The target is a DUF3168 domain-containing protein from Sphingomonadaceae, shown here as what may be a single domain: MLDPILPVRRKLIAALKGDAPLVAIVGARIYPAKEPDPVTWPFMRLDGASSSPFRADGGAGGEVTGLIHCFVKGGGSILDPEATCATINSHVVRIIEAMDAVALTGDTDLAVHARLSQVIPDPAEADAFHGVVRYEALAL

The starting binder is a 76-residue minibinder: MSEFEREFLERLDLLLKLLARRFNRRFRRFKERQAENGRDPDDPESLADFFRRILRDFLETFDAFMESQFRRHLAQ

The site is mostly a surface of β-strands. The target's Phe54, Ala111, Leu138 and Leu140 form a hydrophobic patch, with the charged Arg55, Glu63, Asp100, Asp107, Asp109, Arg115 and Glu136 around it. Two binder helices lie across this surface. All structures here are models, and every change in binding is predicted, not measured. Each design is compared with its parent, the best design up to that point.

The first design makes L18M and S68K. The binder's Leu18 sits in helix 1 against the target's Asp109, Leu110, Ala111, Leu138 and Leu140, while Ser68 in helix 2 only grazes the target's Glu63. Predicted affinity is far lower, and the model finds no convincing placement for the binder. Flexible methionine may fill this patch less well than leucine, though the lysine could also be responsible.

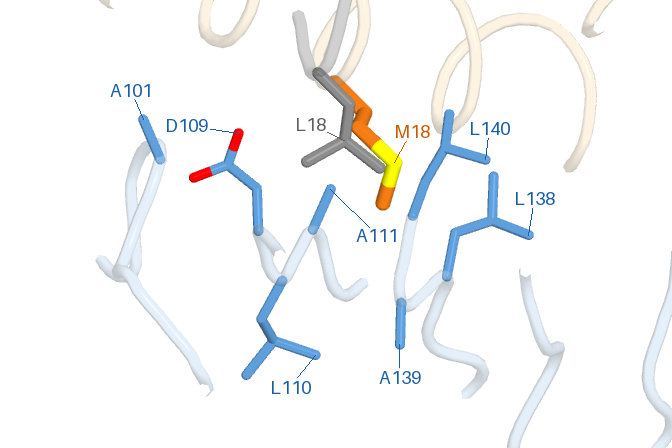
L18M beside the target's Ala111, Leu138 and Leu140, with the old side chain gray, the new one orange and target residues blue. Each close-up shows one of several predicted models, with close polar atoms joined by dashes; some don't hold up in repeat predictions, and the text doesn't count them.

Next come R11D and K17Y, both in helix 1. Arg11 forms a salt bridge with the target's Glu136, despite lying near its Arg115, and Lys17 brushes the target's Asp100 and Ala101. The predicted effect is negative, and the binding arrangement becomes uncertain. Aspartate would bring a negative charge toward Glu136, a plausible cause.

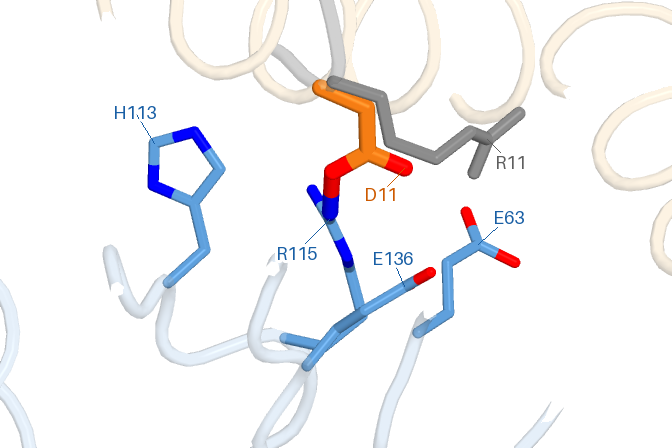
R11D near the target's Arg115 and Glu136.

F62L and R71E change two helix 2 residues that have no lasting contact with the target. Predicted affinity is essentially unchanged. Neither replacement engages the target either, which probably explains why even a charge reversal is tolerated. The parent stays.

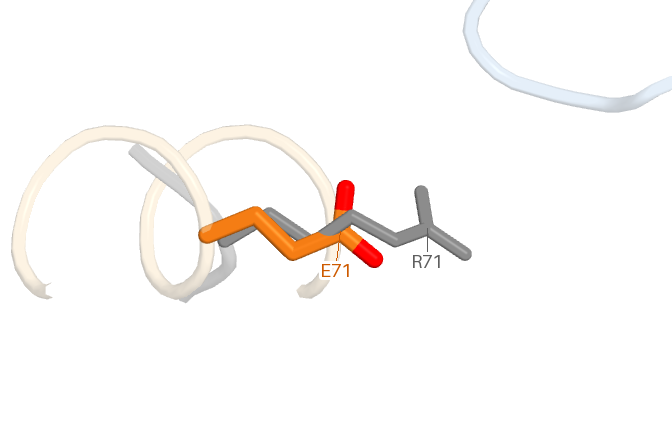
R71E, with no target residue close enough to draw.

R11V is paired with F65M, replacing the binder's arginine that bridges to Glu136 and a phenylalanine resting on the target's Phe54. This design is expected to be a weaker binder. Val11 only skims the target's Glu63, Glu136 and Leu138, and Met65 hardly reaches Phe54. Losing the salt bridge, the aromatic packing or both could account for it.

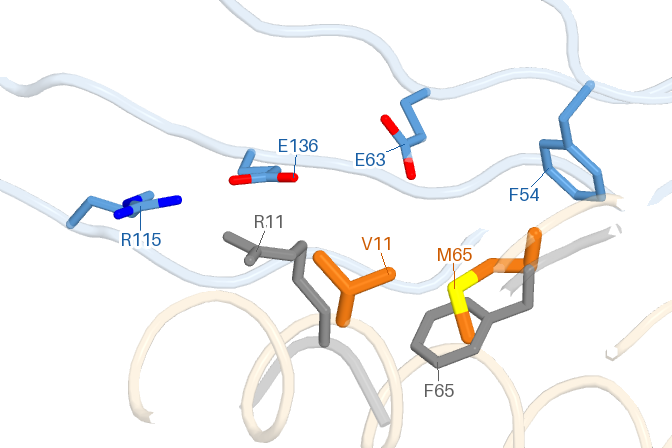
R11V and F65M with the target's Phe54, Glu63, Arg115 and Glu136.

The next design combines L15H, K17D and R21Y. Leu15 lightly touches the target's Phe54, Leu138 and Leu140, and Lys17 lies near its Asp100. Arg21 packs against the target's Ala101 and Val102, hydrogen-bonds to the Ala101 backbone and pairs with Asp109. The predicted effect is strongly negative, with no reliable bound structure. Each mutation is suspect: histidine brings polarity to a greasy patch, aspartate faces another aspartate, and tyrosine cannot keep the salt bridge.

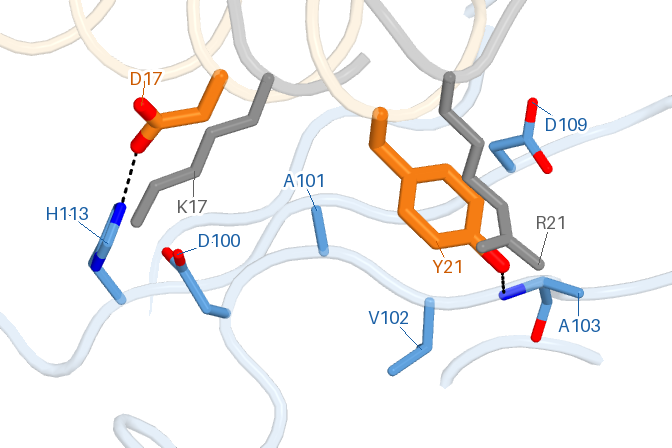
R21Y and K17D near the target's Asp100, Ala101 and Asp109.

L15F comes with R52A. Leu15 makes only glancing contact with the hydrophobic patch, and Arg52 has no steady partner on the target. Predicted affinity is higher, and both mutations are carried forward. Phe15 packs against the target's Phe54, Leu138 and Leu140, and the binder's Lys17 and Leu18 settle onto Ala101, although a few contacts elsewhere lapse. Since Ala52 stays clear of the target, the likelier explanation is that the larger ring fills space leucine left open.

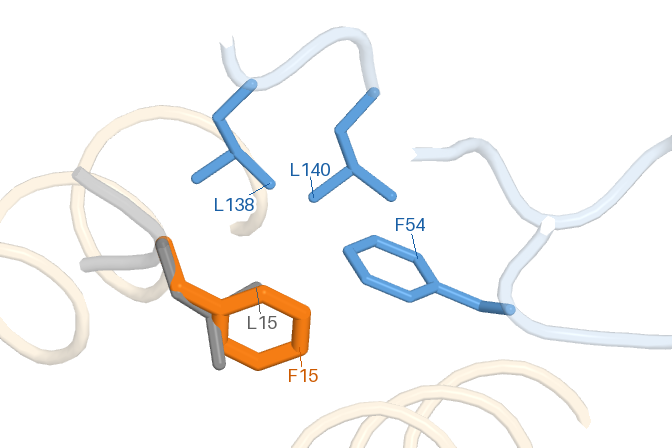
L15F among the target's Phe54, Leu138 and Leu140.

On this new parent come L14M and D57E. Leu14 rests on the target's Ala111 and His113, and the binder's Asp57 forms a salt bridge with the target's Arg55. The predicted effect is neutral, so neither is kept. Met14 trades His113 for Val112 and Leu138, while Glu57 gives up the bridge and Lys17 loses some packing. Gains and losses may cancel.

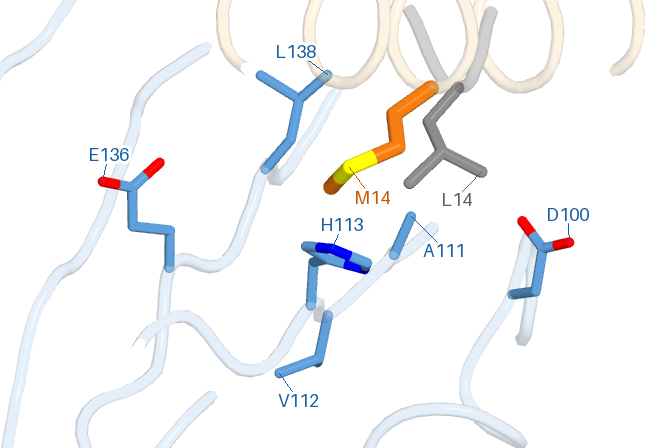
L14M beside the target's Ala111, Val112, His113 and Leu138.

Another design joins L14M to E60D and F70I. Leu14 again starts on Ala111 and His113, the binder's Glu60 pairs with the target's Arg55, and Phe70 makes no regular contact. Predicted affinity is about level with the parent, which remains in place. Met14 adds contacts with Val112 and Leu138, but the shorter Asp60 loses Arg55, and Ile70 stays off the target. That salt bridge seems dispensable, or else methionine makes up for it.

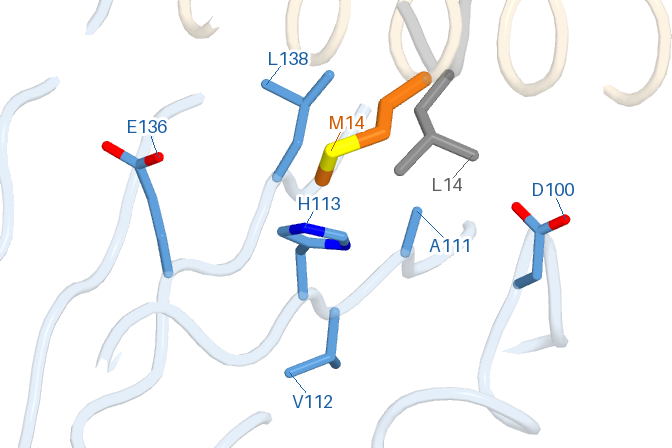
L14M with the target's Ala111, His113 and Leu138.

F15H, L18I and S68G alter the two binder residues covering the target's Leu138 and Leu140, plus a serine that in this parent hydrogen-bonds to Glu63. The result is expected to be a weaker binder. Its position on the target shifts: His15 holds only Leu138, Ile18 loses Ala101 and Gly68 has no steady contact. Poorer coverage of the patch is a likely reason, and glycine may also loosen helix 2.

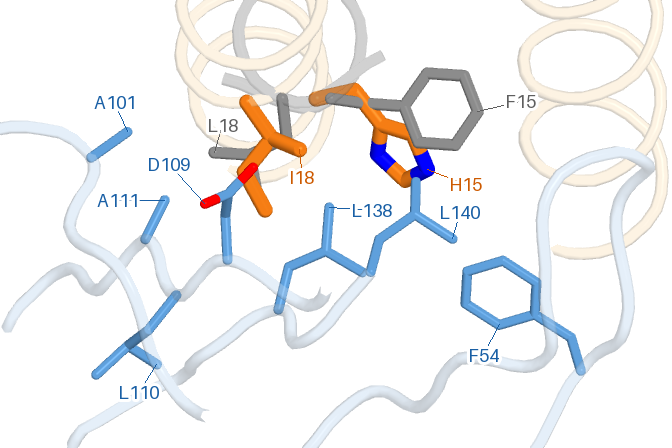
L18I and F15H near the target's Phe54, Ala111, Leu138 and Leu140.

L18Q and R72M replace the binder's central leucine and an arginine that bridges to the target's Glu63 and Glu136. Predicted affinity falls sharply, and no dependable complex emerges. Burying a polar amide among leucines is usually costly, and methionine cannot form salt bridges, so both may contribute.

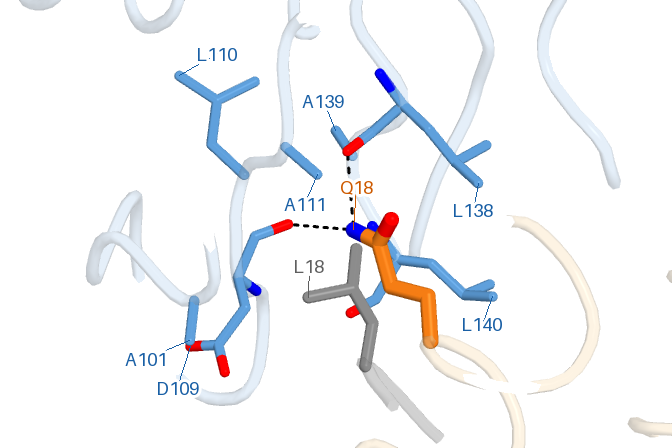
L18Q beside the target's Ala111, Leu138 and Leu140.

Then come K17H and R72Y. In this parent Lys17 packs against the target's Asp100 and Ala101 and pairs with the aspartate, while Arg72 reaches Glu63 and Glu136. The predicted effect is negative. His17 scarcely touches the target and Tyr72 makes no lasting contact, suggesting that these acidic spots prefer long, positive side chains.

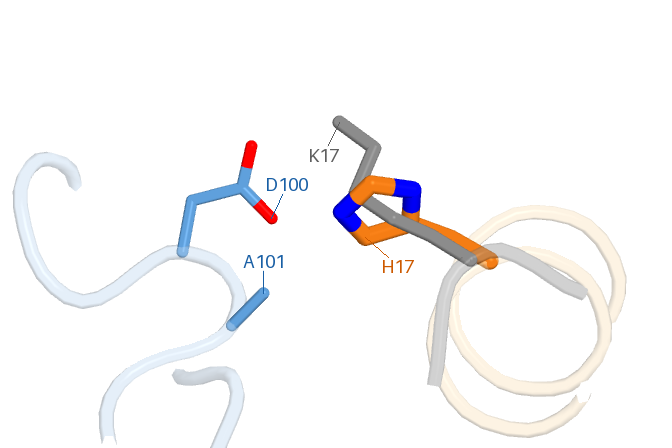
K17H next to the target's Asp100 and Ala101.

K17E, L18G and R29Y change the binder's partner for Asp100, its central leucine and an arginine paired with the target's Asp107. This design is expected to be a much weaker binder, and its placement is unresolved. Glycine would leave a hole over the patch, glutamate would repel Asp100 and tyrosine would forfeit a salt bridge, though their shares cannot be separated.

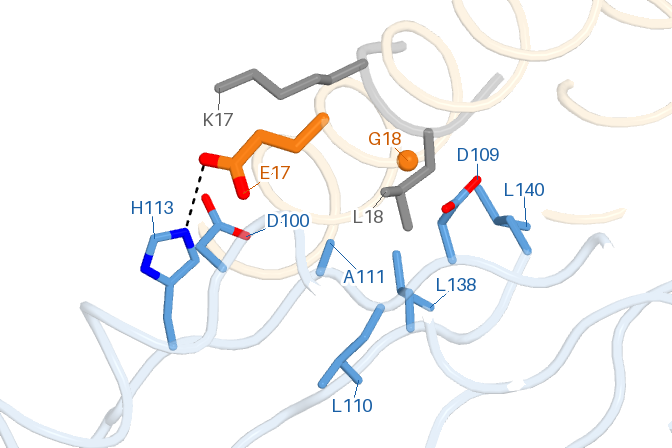
L18G and K17E near the target's Asp100, Ala111, Leu138 and Leu140.

R11L, L14Y and R25I all fall in helix 1. Arg11 pairs with the target's Glu136, Leu14 lies on Ala111 and His113, and Arg25 binds the Asp107 backbone and the Asp109 side chain. Predicted affinity is much lower, with no trustworthy arrangement of the two chains. Two acidic residues would lose partners, and tyrosine may be too bulky at position 14.

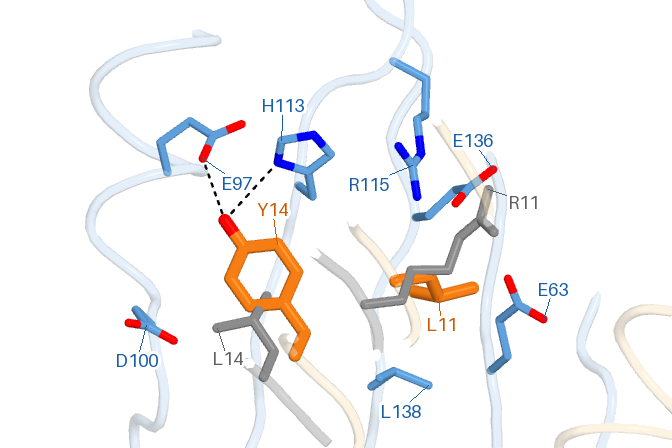
L14Y and R11L near the target's His113, Arg115, Glu136 and Leu138.

F15L and A64S change two binder residues that pack on the target's Phe54, with Phe15 also covering Leu138 and Leu140. The predicted effect is negative. Ser64 keeps Phe54 and adds a hydrogen bond to the target's Arg55 backbone, but Leu15 holds only Leu138. This supports the idea that position 15 benefits from a large hydrophobic ring.

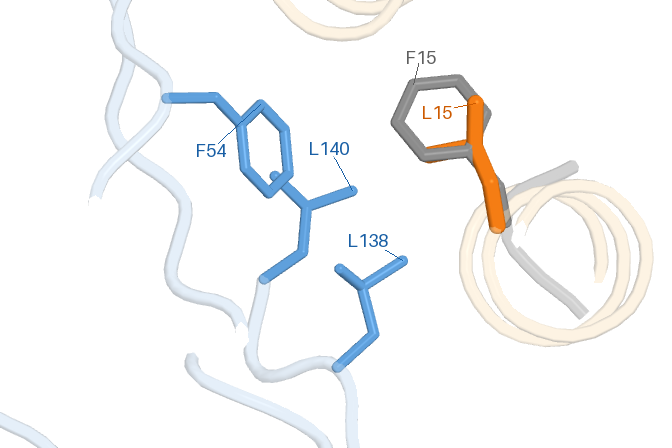
F15L with the target's Phe54, Leu138 and Leu140.

L19D and D57N replace a leucine lying on the target's Leu140 and the binder aspartate paired with the target's Arg55. This design is expected to be a stronger binder and becomes the parent. Asp19 barely reaches Leu140, Asn57 hydrogen-bonds to the backbone of the target's Asp57, and the binder's Thr61 now meets Phe54. Removing a negative charge near that target aspartate might help, but the contacts do not clearly explain the gain.

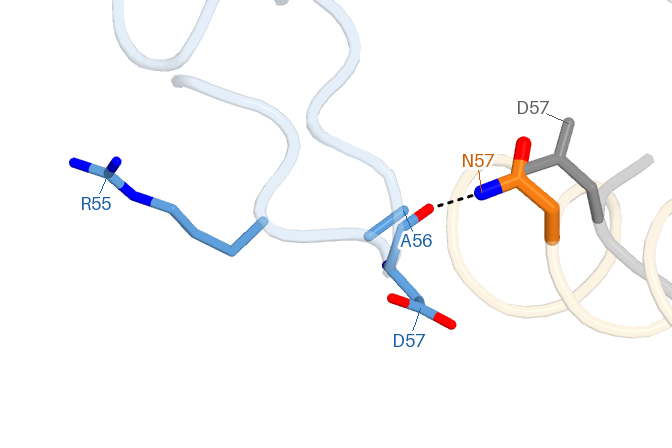
D57N beside the target's Arg55, Ala56 and Asp57.

L14M and E60D are now combined with T61L. Leu14 lies on Ala111 and His113, the binder's Glu60 now touches the target's Ala56 and Asp57 backbone, and Thr61 touches Phe54. Predicted affinity is higher, and all three are kept. Leu61 spreads over the target's Phe54, Ala56, Ala60 and Leu140, Met14 adds Ala137 and Leu138, and Asp60 sits near the like-charged target Asp57. Because L14M and E60D brought no net gain earlier, the added hydrophobic packing of Leu61 is the likeliest cause, though it is never tested alone.

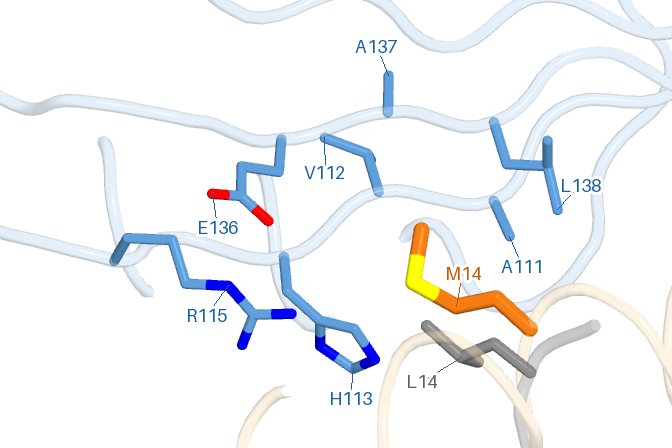
L14M against the target's Ala111, His113, Ala137 and Leu138.

That design is the best overall, with a confidently modelled interface and predicted affinity far above the start. It carries L14M, L15F, L19D, R52A, D57N, E60D and T61L: MSEFEREFLERLDMFLKLDARRFNRRFRRFKERQAENGRDPDDPESLADFFARILRNFLDLFDAFMESQFRRHLAQ

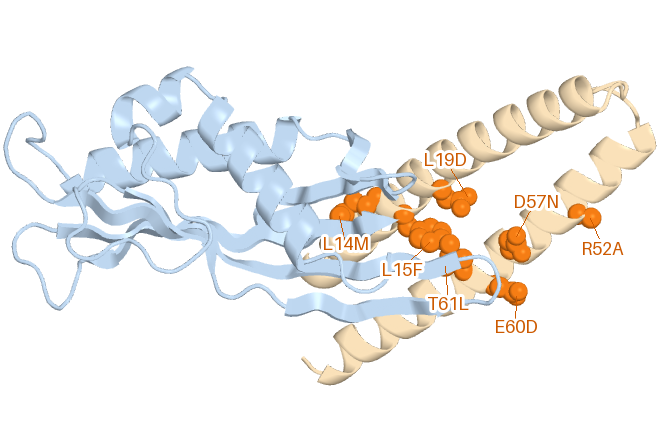
The final complex, with the target pale blue, the binder pale orange and side chains that differ from the start as orange spheres.

For this target, the predictions favor thorough hydrophobic coverage of Phe54, Ala111, Leu138 and Leu140. On the binder, that means leucine at 18, phenylalanine at 15, leucine or methionine at 14 and probably leucine at 61, supported by Ala64 and Phe65. Around this core they favor long, positive side chains facing the target's acids: Arg11 and Arg72 toward Glu136, Arg72 also toward Glu63, Lys17 toward Asp100, and Arg21, Arg25 and Arg29 toward Asp107 and Asp109. Salt bridges to the target's Arg55 appear optional, and neutral asparagine is compatible with binder position 57.

The predictions disfavor smaller or polar residues at binder positions 15 and 18, and neutral or acidic replacements for those positive side chains. Every design that alters Leu18 or Arg11 has lower predicted affinity, but mutations always come in groups here, so each single-position preference remains an inference.